The target is heat shock protein HspQ.

Target sequence: MTDTIKARFGIGEIVQHNLFGYRGVIVDADAGFQGDEGWYNKNAPGNPSKSQPWYHLLVHGSVHHAYAAEINLVKDDTSDPVEHPELDYFFDTFIDGMYHRRRYSN

Starting minibinder: MELIKLKDGLLLRYNGLNYLIYRLPDGRLRAVPATVEGDKIIDDDDIEVAVDEAFLKTIKKVANMYGRIIVLVVNGELYFIRPRQ

The predicted pose of the binder on its target:
């Protein structure tokens, strides 16, 4: 399956950025970098590969989103919830250190 | 496999399980396990799915049918399945 890519982290999983130390919850991911070159040159520390998964995060303790390469993320081992004003837009429950959404539209 | 068109998505029936497949704002499709209760389809991320080559090939067929990447979310994991170019 050369055209199937498995991401290391899933939606609702809490991660920590291994360079900046912030925590966040994953709300979406791309199979490869989807930003523009200008953003990448200014904002992608360590020039991580564009050919890996990149994750959209709600950053704990802030109003901000982050966009981070897979290699820069590690699983958060605290099991503490994330604080973010948009959290309830994406998720319904928090069980065993992970956020879930049980239903979409019918 | 059985693929059923819905008003706002697709229902895939495969190997005794149901998957809701719907369009994301960016044009990709998202596929999640689902429970069918009467005429309602309820996504359920607690359903455990055996992810094998045959299953991924089935998802690939749907991606090919629609020419869109499928973001498959099963077992708390995320798979990106690309259509044929």
């Amino acid at each position: 399956m050369t055209d199937t890519i498995k991401a290391r982290f899933g939606i609702g999983e809490i991660v920590q950025h291994n360079l900046f130390g912030y925590r966040g919850v994953i709300v979406d991911a791309d199979a490869g970098f989807q930003g523009d070159e200008g953003w990448y040159n200014k904002n992608a520390p360590g020039n991580p590969s564009k050919s890996q998964p990149w994750y959209h995060l709600l950053v704990h303790g802030s109003v901000h989103h982050a966009y981070a390469a897979e290699i820069n993320l590690v699983k958060d081992d605290t099991s503490d919830p994330v604080e973010h004003p948009e959290l309830d837009y994406f998720f319904d429950t928090f069980i065993d250190g992970m956020y879930h959404r049980r239903r979409y539209s019918n | 496999m059985e693929l059923i068109k819905l008003k706002d998505g697709l229902l895939l029936r495969y190997n005794g399980l149901n998957y809701l497949i719907y369009r994301l704002p960016d044009g990709r499709l998202r596929a999640v396990p689902a429970t069918v209760e009467g005429d309602k389809i309820i996504d359920d991320d607690d359903i455990e799915v055996a992810v094998d080559e045959a299953f991924l090939k089935t998802i690939k067929k749907v991606a090919n049918m629609y020419g869109r990447i499928i973001v498959l979310v099963v077992n708390g994991e995320l798979y990106f399945i690309r259509p044929r170019q």

All structures and binding changes here are computed predictions, not laboratory measurements.

The first mutant combines K57E and V73E and is expected to help binding. On the binder's sixth strand, V73 only grazes the target's I11, whereas E73 forms a salt bridge with target R101. Position 57, in the helix, has no stable contact before or after, so the new charge pair is the likelier cause, though neither swap is tested alone. The binder's R30 and D46 lose their salt bridges, and R30 now lies near the like-charged R101. This mutant becomes the template, the best design so far, on which further swaps are made.

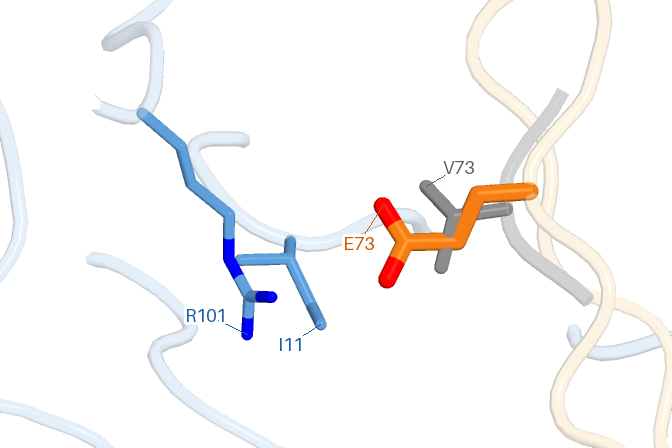
V73E is shown with the old side chain in gray, the new one in orange, and target residues I11 and R101 in blue. Here and below, any dashes link polar atoms that lie close in one sampled model; the text follows the consensus of the predictions, so the two can differ.

Pairing D43E with L78I is expected to hurt. On the fifth strand, D43 only brushes target R103, while the longer E43 gains a salt bridge and a backbone hydrogen bond with it. On the seventh strand, I78 keeps leucine's backbone bond to target A7 and still rests against G10 and I11. These contacts do not explain the setback, and the template stays.

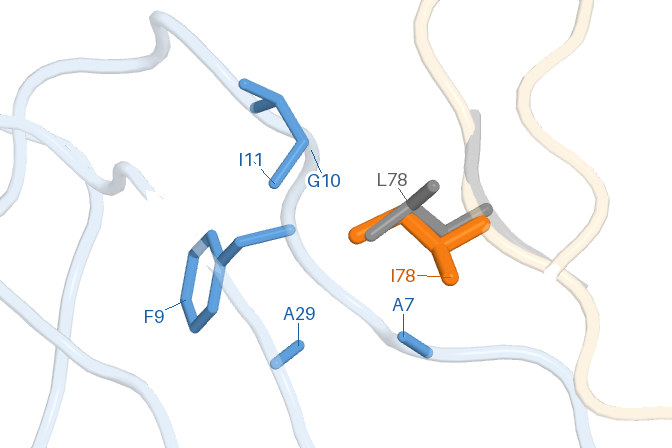
L78I is shown with target residues A7, F9, G10, I11 and A29.

L78Y is expected to hurt badly. The mutant cannot be placed reliably on the target, so there are no new contacts to read. Leucine sits against target G10 and I11 while its backbone pairs with A7, and a bulky aromatic ring plausibly cannot fit without disturbing that pairing.

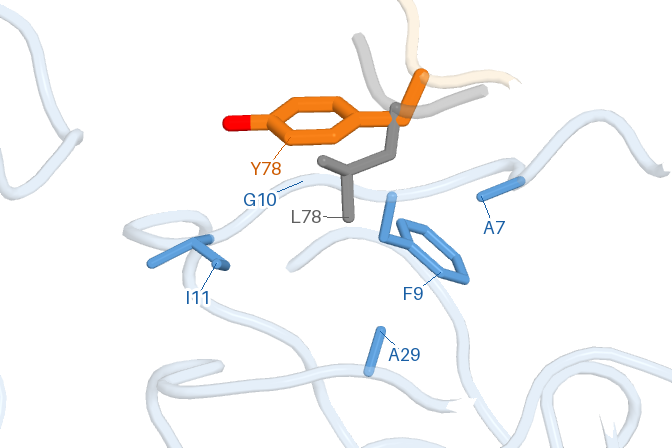
L78Y is shown beside target residues A7, G10 and I11.

R30E, on the fourth strand, is expected to make little difference. Glutamate removes the positive charge beside target R101 but only skims R101 and R103, and binder D45 loses its hydrogen bond to target H100. The relief and the loss may cancel out. The template keeps R30.

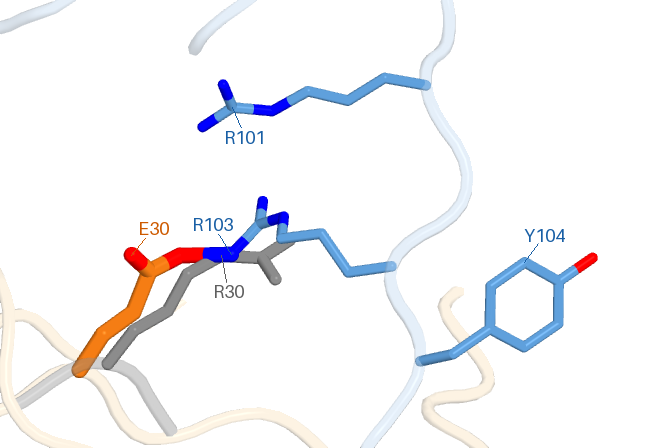
R30E is shown with target residues R101, R103 and Y104.

Together, N64R and L78I are expected to hurt. Helix position 64 makes no lasting contact with either side chain, while I78 keeps leucine's contacts and adds packing against target A7. A new salt bridge from binder D44 to target R102 does not rescue the mutant. Both mutants containing L78I fall behind, which hints that branching next to the backbone is unwelcome here, although neither isolates that swap.

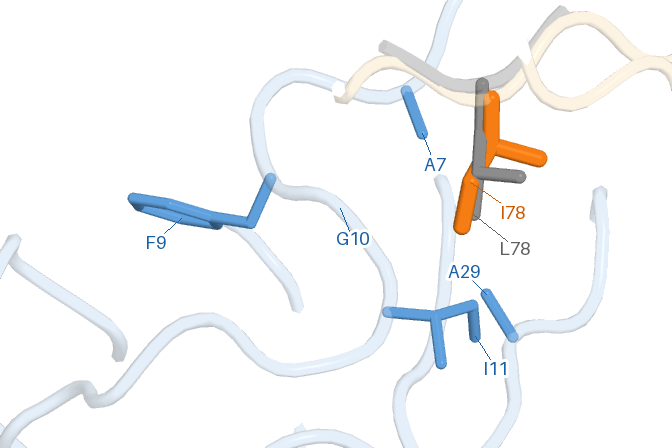
L78I appears among target residues A7, F9, G10, I11 and A29.

A mutant carrying D8W and I41N is expected to hurt severely. D8, in a binder loop, has no regular partner on the target, and I41, on the fifth strand, lightly touches the target's last residues, Y104, S105 and N106. After the swaps, no dependable binding arrangement emerges. Adding a large ring to a loop or making a hydrophobic strand position polar could unsettle the binder itself, but the contacts cannot tell which swap is responsible.

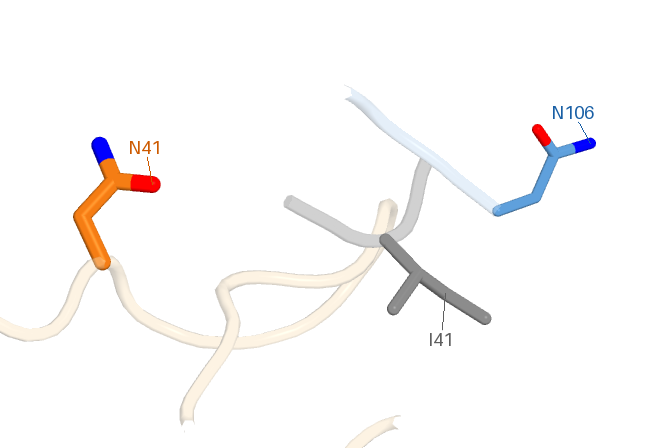
I41N is laid onto the template's pose, next to target residue N106.

With E77W, on the seventh strand, the swap is expected to hurt a great deal. Glutamate lies along target K6 and forms a salt bridge with it. Tryptophan still touches K6 and also reaches R8, but it offers these two positive residues no opposite charge. Extra bulk seems a poor substitute for the charge pair, and E77 stays.

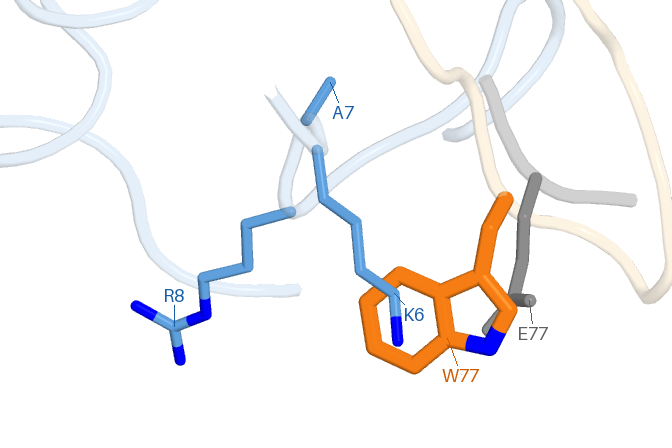
E77W is shown with target residues K6, A7 and R8.

Combining E73Q with E77W is expected to hurt. Q73 gives up the salt bridge to target R101, settling against G10 and I11 and hydrogen bonding to the I11 backbone. W77 covers target K6, A7 and R8 with no charge pair. The binder also shifts, bringing its L6, D8 and L20 to the target's C-terminal tail. That rearrangement may be why the penalty is smaller than for E77W alone, but the template keeps both glutamates.

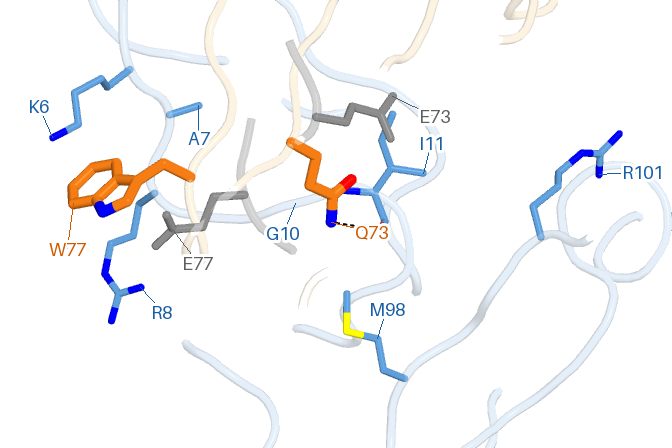
E77W and E73Q are shown with target residues including K6, R8, G10, I11 and R101.

K60Q, in the helix, is expected to help greatly. Lysine leans on target D3 and forms a salt bridge with it, whereas glutamine hydrogen bonds to the D3 backbone and rests against T2. Around it, binder E57 now engages target M1 and T2, and Y79 meets target T4. A neutral amide appears to let the target's N-terminal segment lie more closely along the binder, so a salt bridge can be worth trading for a better fit. This mutant becomes the template.

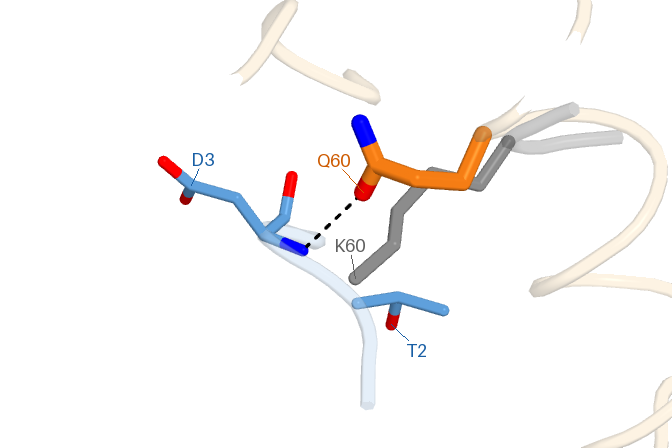
K60Q is shown with target residues T2 and D3.

The seventh-strand swap F80L is expected to hurt. The phenylalanine ring spans target I5, A29, D30, A31 and P53. Leucine preserves the backbone bond to I5, but its side chain reaches only A31, and the salt bridge from binder E73 to target R101 also disappears. Hydrophobicity alone seems insufficient when the side chain is too small to cover this patch.

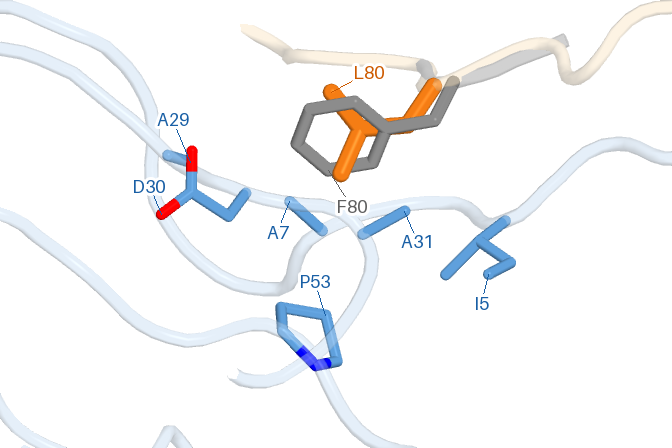
F80L is shown with target residues I5, A29, D30, A31 and P53.

On the fourth strand, R28W is expected to hurt sharply. Arginine bridges two target acids, D28 and D30, and donates a hydrogen bond to the backbone of A29. Tryptophan replaces all of this with packing against target D30, A31 and Q34. The acidic patch probably needs a positive partner, and a new salt bridge from binder D43 to target R101 does not make up the loss.

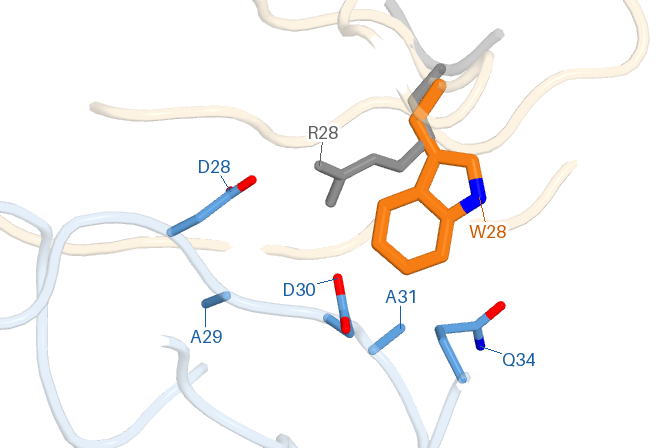
R28W is shown with target residues D28, A29, D30, A31 and Q34.

The next mutant, I81V with R84Q, is expected to help. On the seventh strand, valine sits against target T4 just as isoleucine does. In the loop beyond, R84 touches target D3, while Q84 instead hydrogen bonds to the backbone of M1, a bond that binder E57 gives up. Binder D43 also gains a salt bridge to target R101, and binder D26 is no longer near the like-charged target D30. The contacts change more at position 84, but the two effects cannot be separated. Both swaps enter the template.

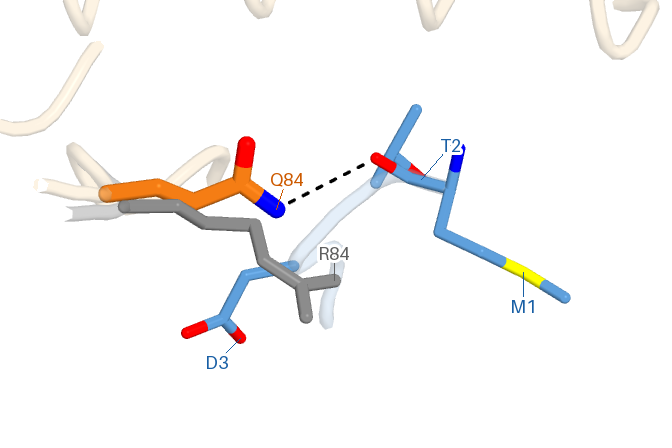
R84Q is shown with target residues M1, T2 and D3.

Making E57D and E73N together is expected to hurt. E57 rests on target T2, while the shorter D57 only grazes M1 and T2. N73, both shorter and uncharged, loses the salt bridge to target R101 and finds no replacement. Binder L20 and Y22 also come away from target Y104. Lost reach at either position, or lost charge at 73, could account for the result.

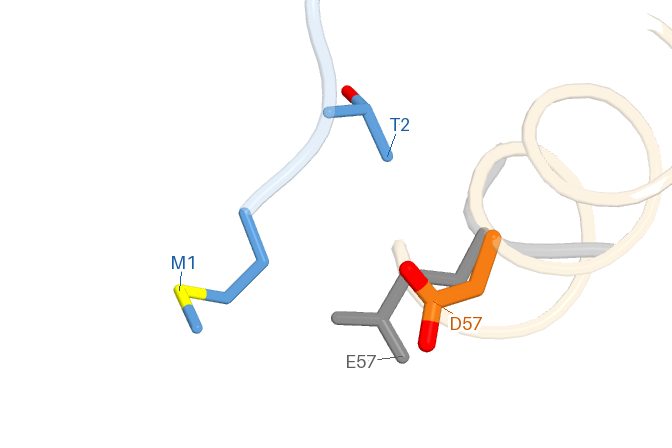
E57D is shown with target residues M1 and T2.

E73L plus F80I is expected to hurt heavily. Leucine cannot pair with the charge of target R101 and makes no persistent contact. I80 retains the backbone bond to target I5 and still touches A29, D30 and A31, but no longer packs against I5. Binder R28 also loses its salt bridge to target D30. Weakening two parts of the interface at once may explain the size of the drop.

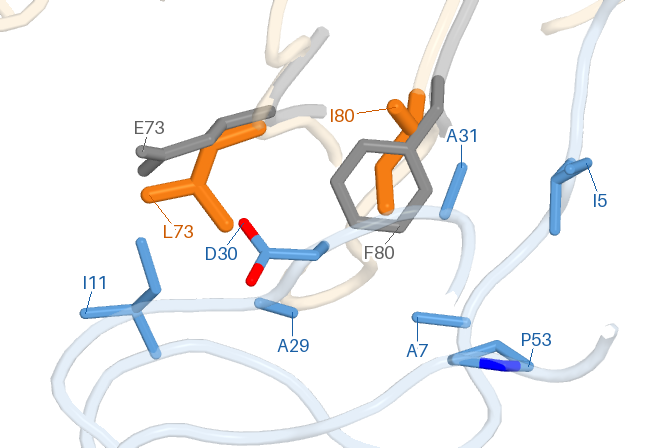
F80I and E73L are shown with target residues including I5, I11, A29, D30 and A31.

When I41S accompanies F80G, the pair is expected to hurt badly. S41 keeps isoleucine's backbone pairing with target N106 and adds another hydrogen bond to it. G80 still pairs with the backbone of target I5, but without a side chain it leaves I5, A29, D30 and A31 uncovered. Nearby, binder R82 loses its salt bridge to target D3 and its contact with I5. Given the result for F80L, the missing ring is a plausible cause, though I41S may contribute.

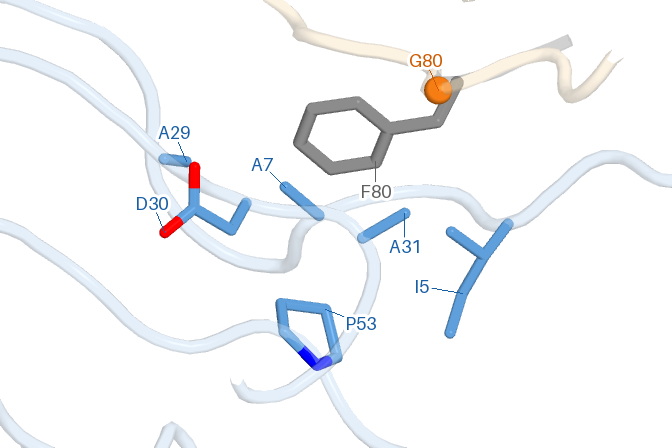
F80G is shown with target residues I5, A29, D30 and A31.

R82K, on the seventh strand, is expected to hurt. Both residues pair with the backbone of target D3 and lie against it, but only arginine also forms the salt bridge and reaches I5. Farther off, binder L20 and Y22 lose target Y104 and I41 loses N106, while I42 and D43 gain contacts with that tail. Since the charge is unchanged, arginine's longer reach and broad, flat tip are probably what matter. The template keeps R82.

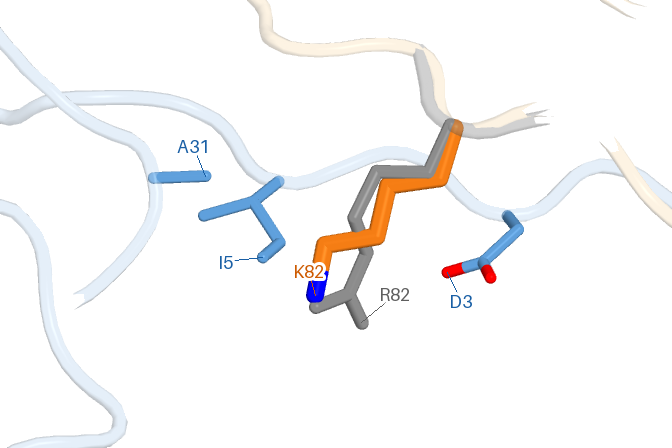
R82K is shown with target residues D3, I5 and A31.

The best design overall carries K57E, K60Q, V73E, I81V and R84Q, and it is predicted to bind far better than the starting minibinder.

Final minibinder: MELIKLKDGLLLRYNGLNYLIYRLPDGRLRAVPATVEGDKIIDDDDIEVAVDEAFLETIQKVANMYGRIIVLEVNGELYFVRPQQ

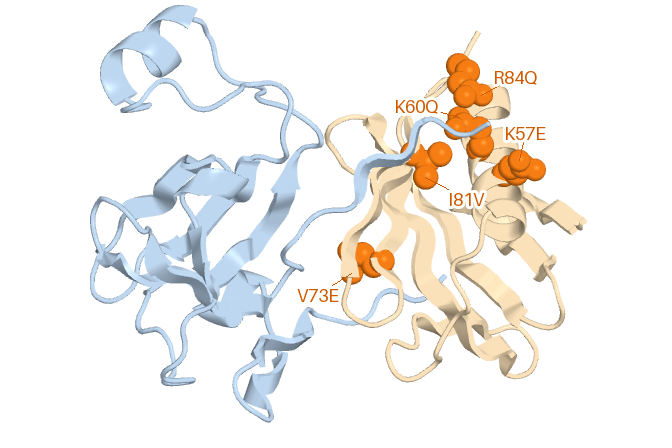
The final complex is shown with the target in pale blue, the binder in pale orange, and the side chains that differ from the start as orange spheres.

Against HspQ, the predictions favor a binder strand whose positions 78, 80 and 82 pair with the backbone of target A7, I5 and D3. They prefer leucine at 78 against target G10 and I11, phenylalanine at 80 across I5 and A29 to A31, and arginine at 82 for D3 and I5. Around that strand they favor complementary charges: arginine at 28 for target D28 and D30, glutamate at 73 for R101, and glutamate at 77 for K6. The target's N-terminus is best met by glutamine at 60, with E57 and Q84 alongside, while binder L20, Y22, I41 and D43 hold its C-terminal tail.

The predictions argue against shrinking the side chain at 80, putting tyrosine or probably isoleucine at 78, replacing the charges at 28 or 77 with tryptophan, and using lysine at 82. Every mutant that removes the charge at 73 also falls behind, though always in company with a second swap.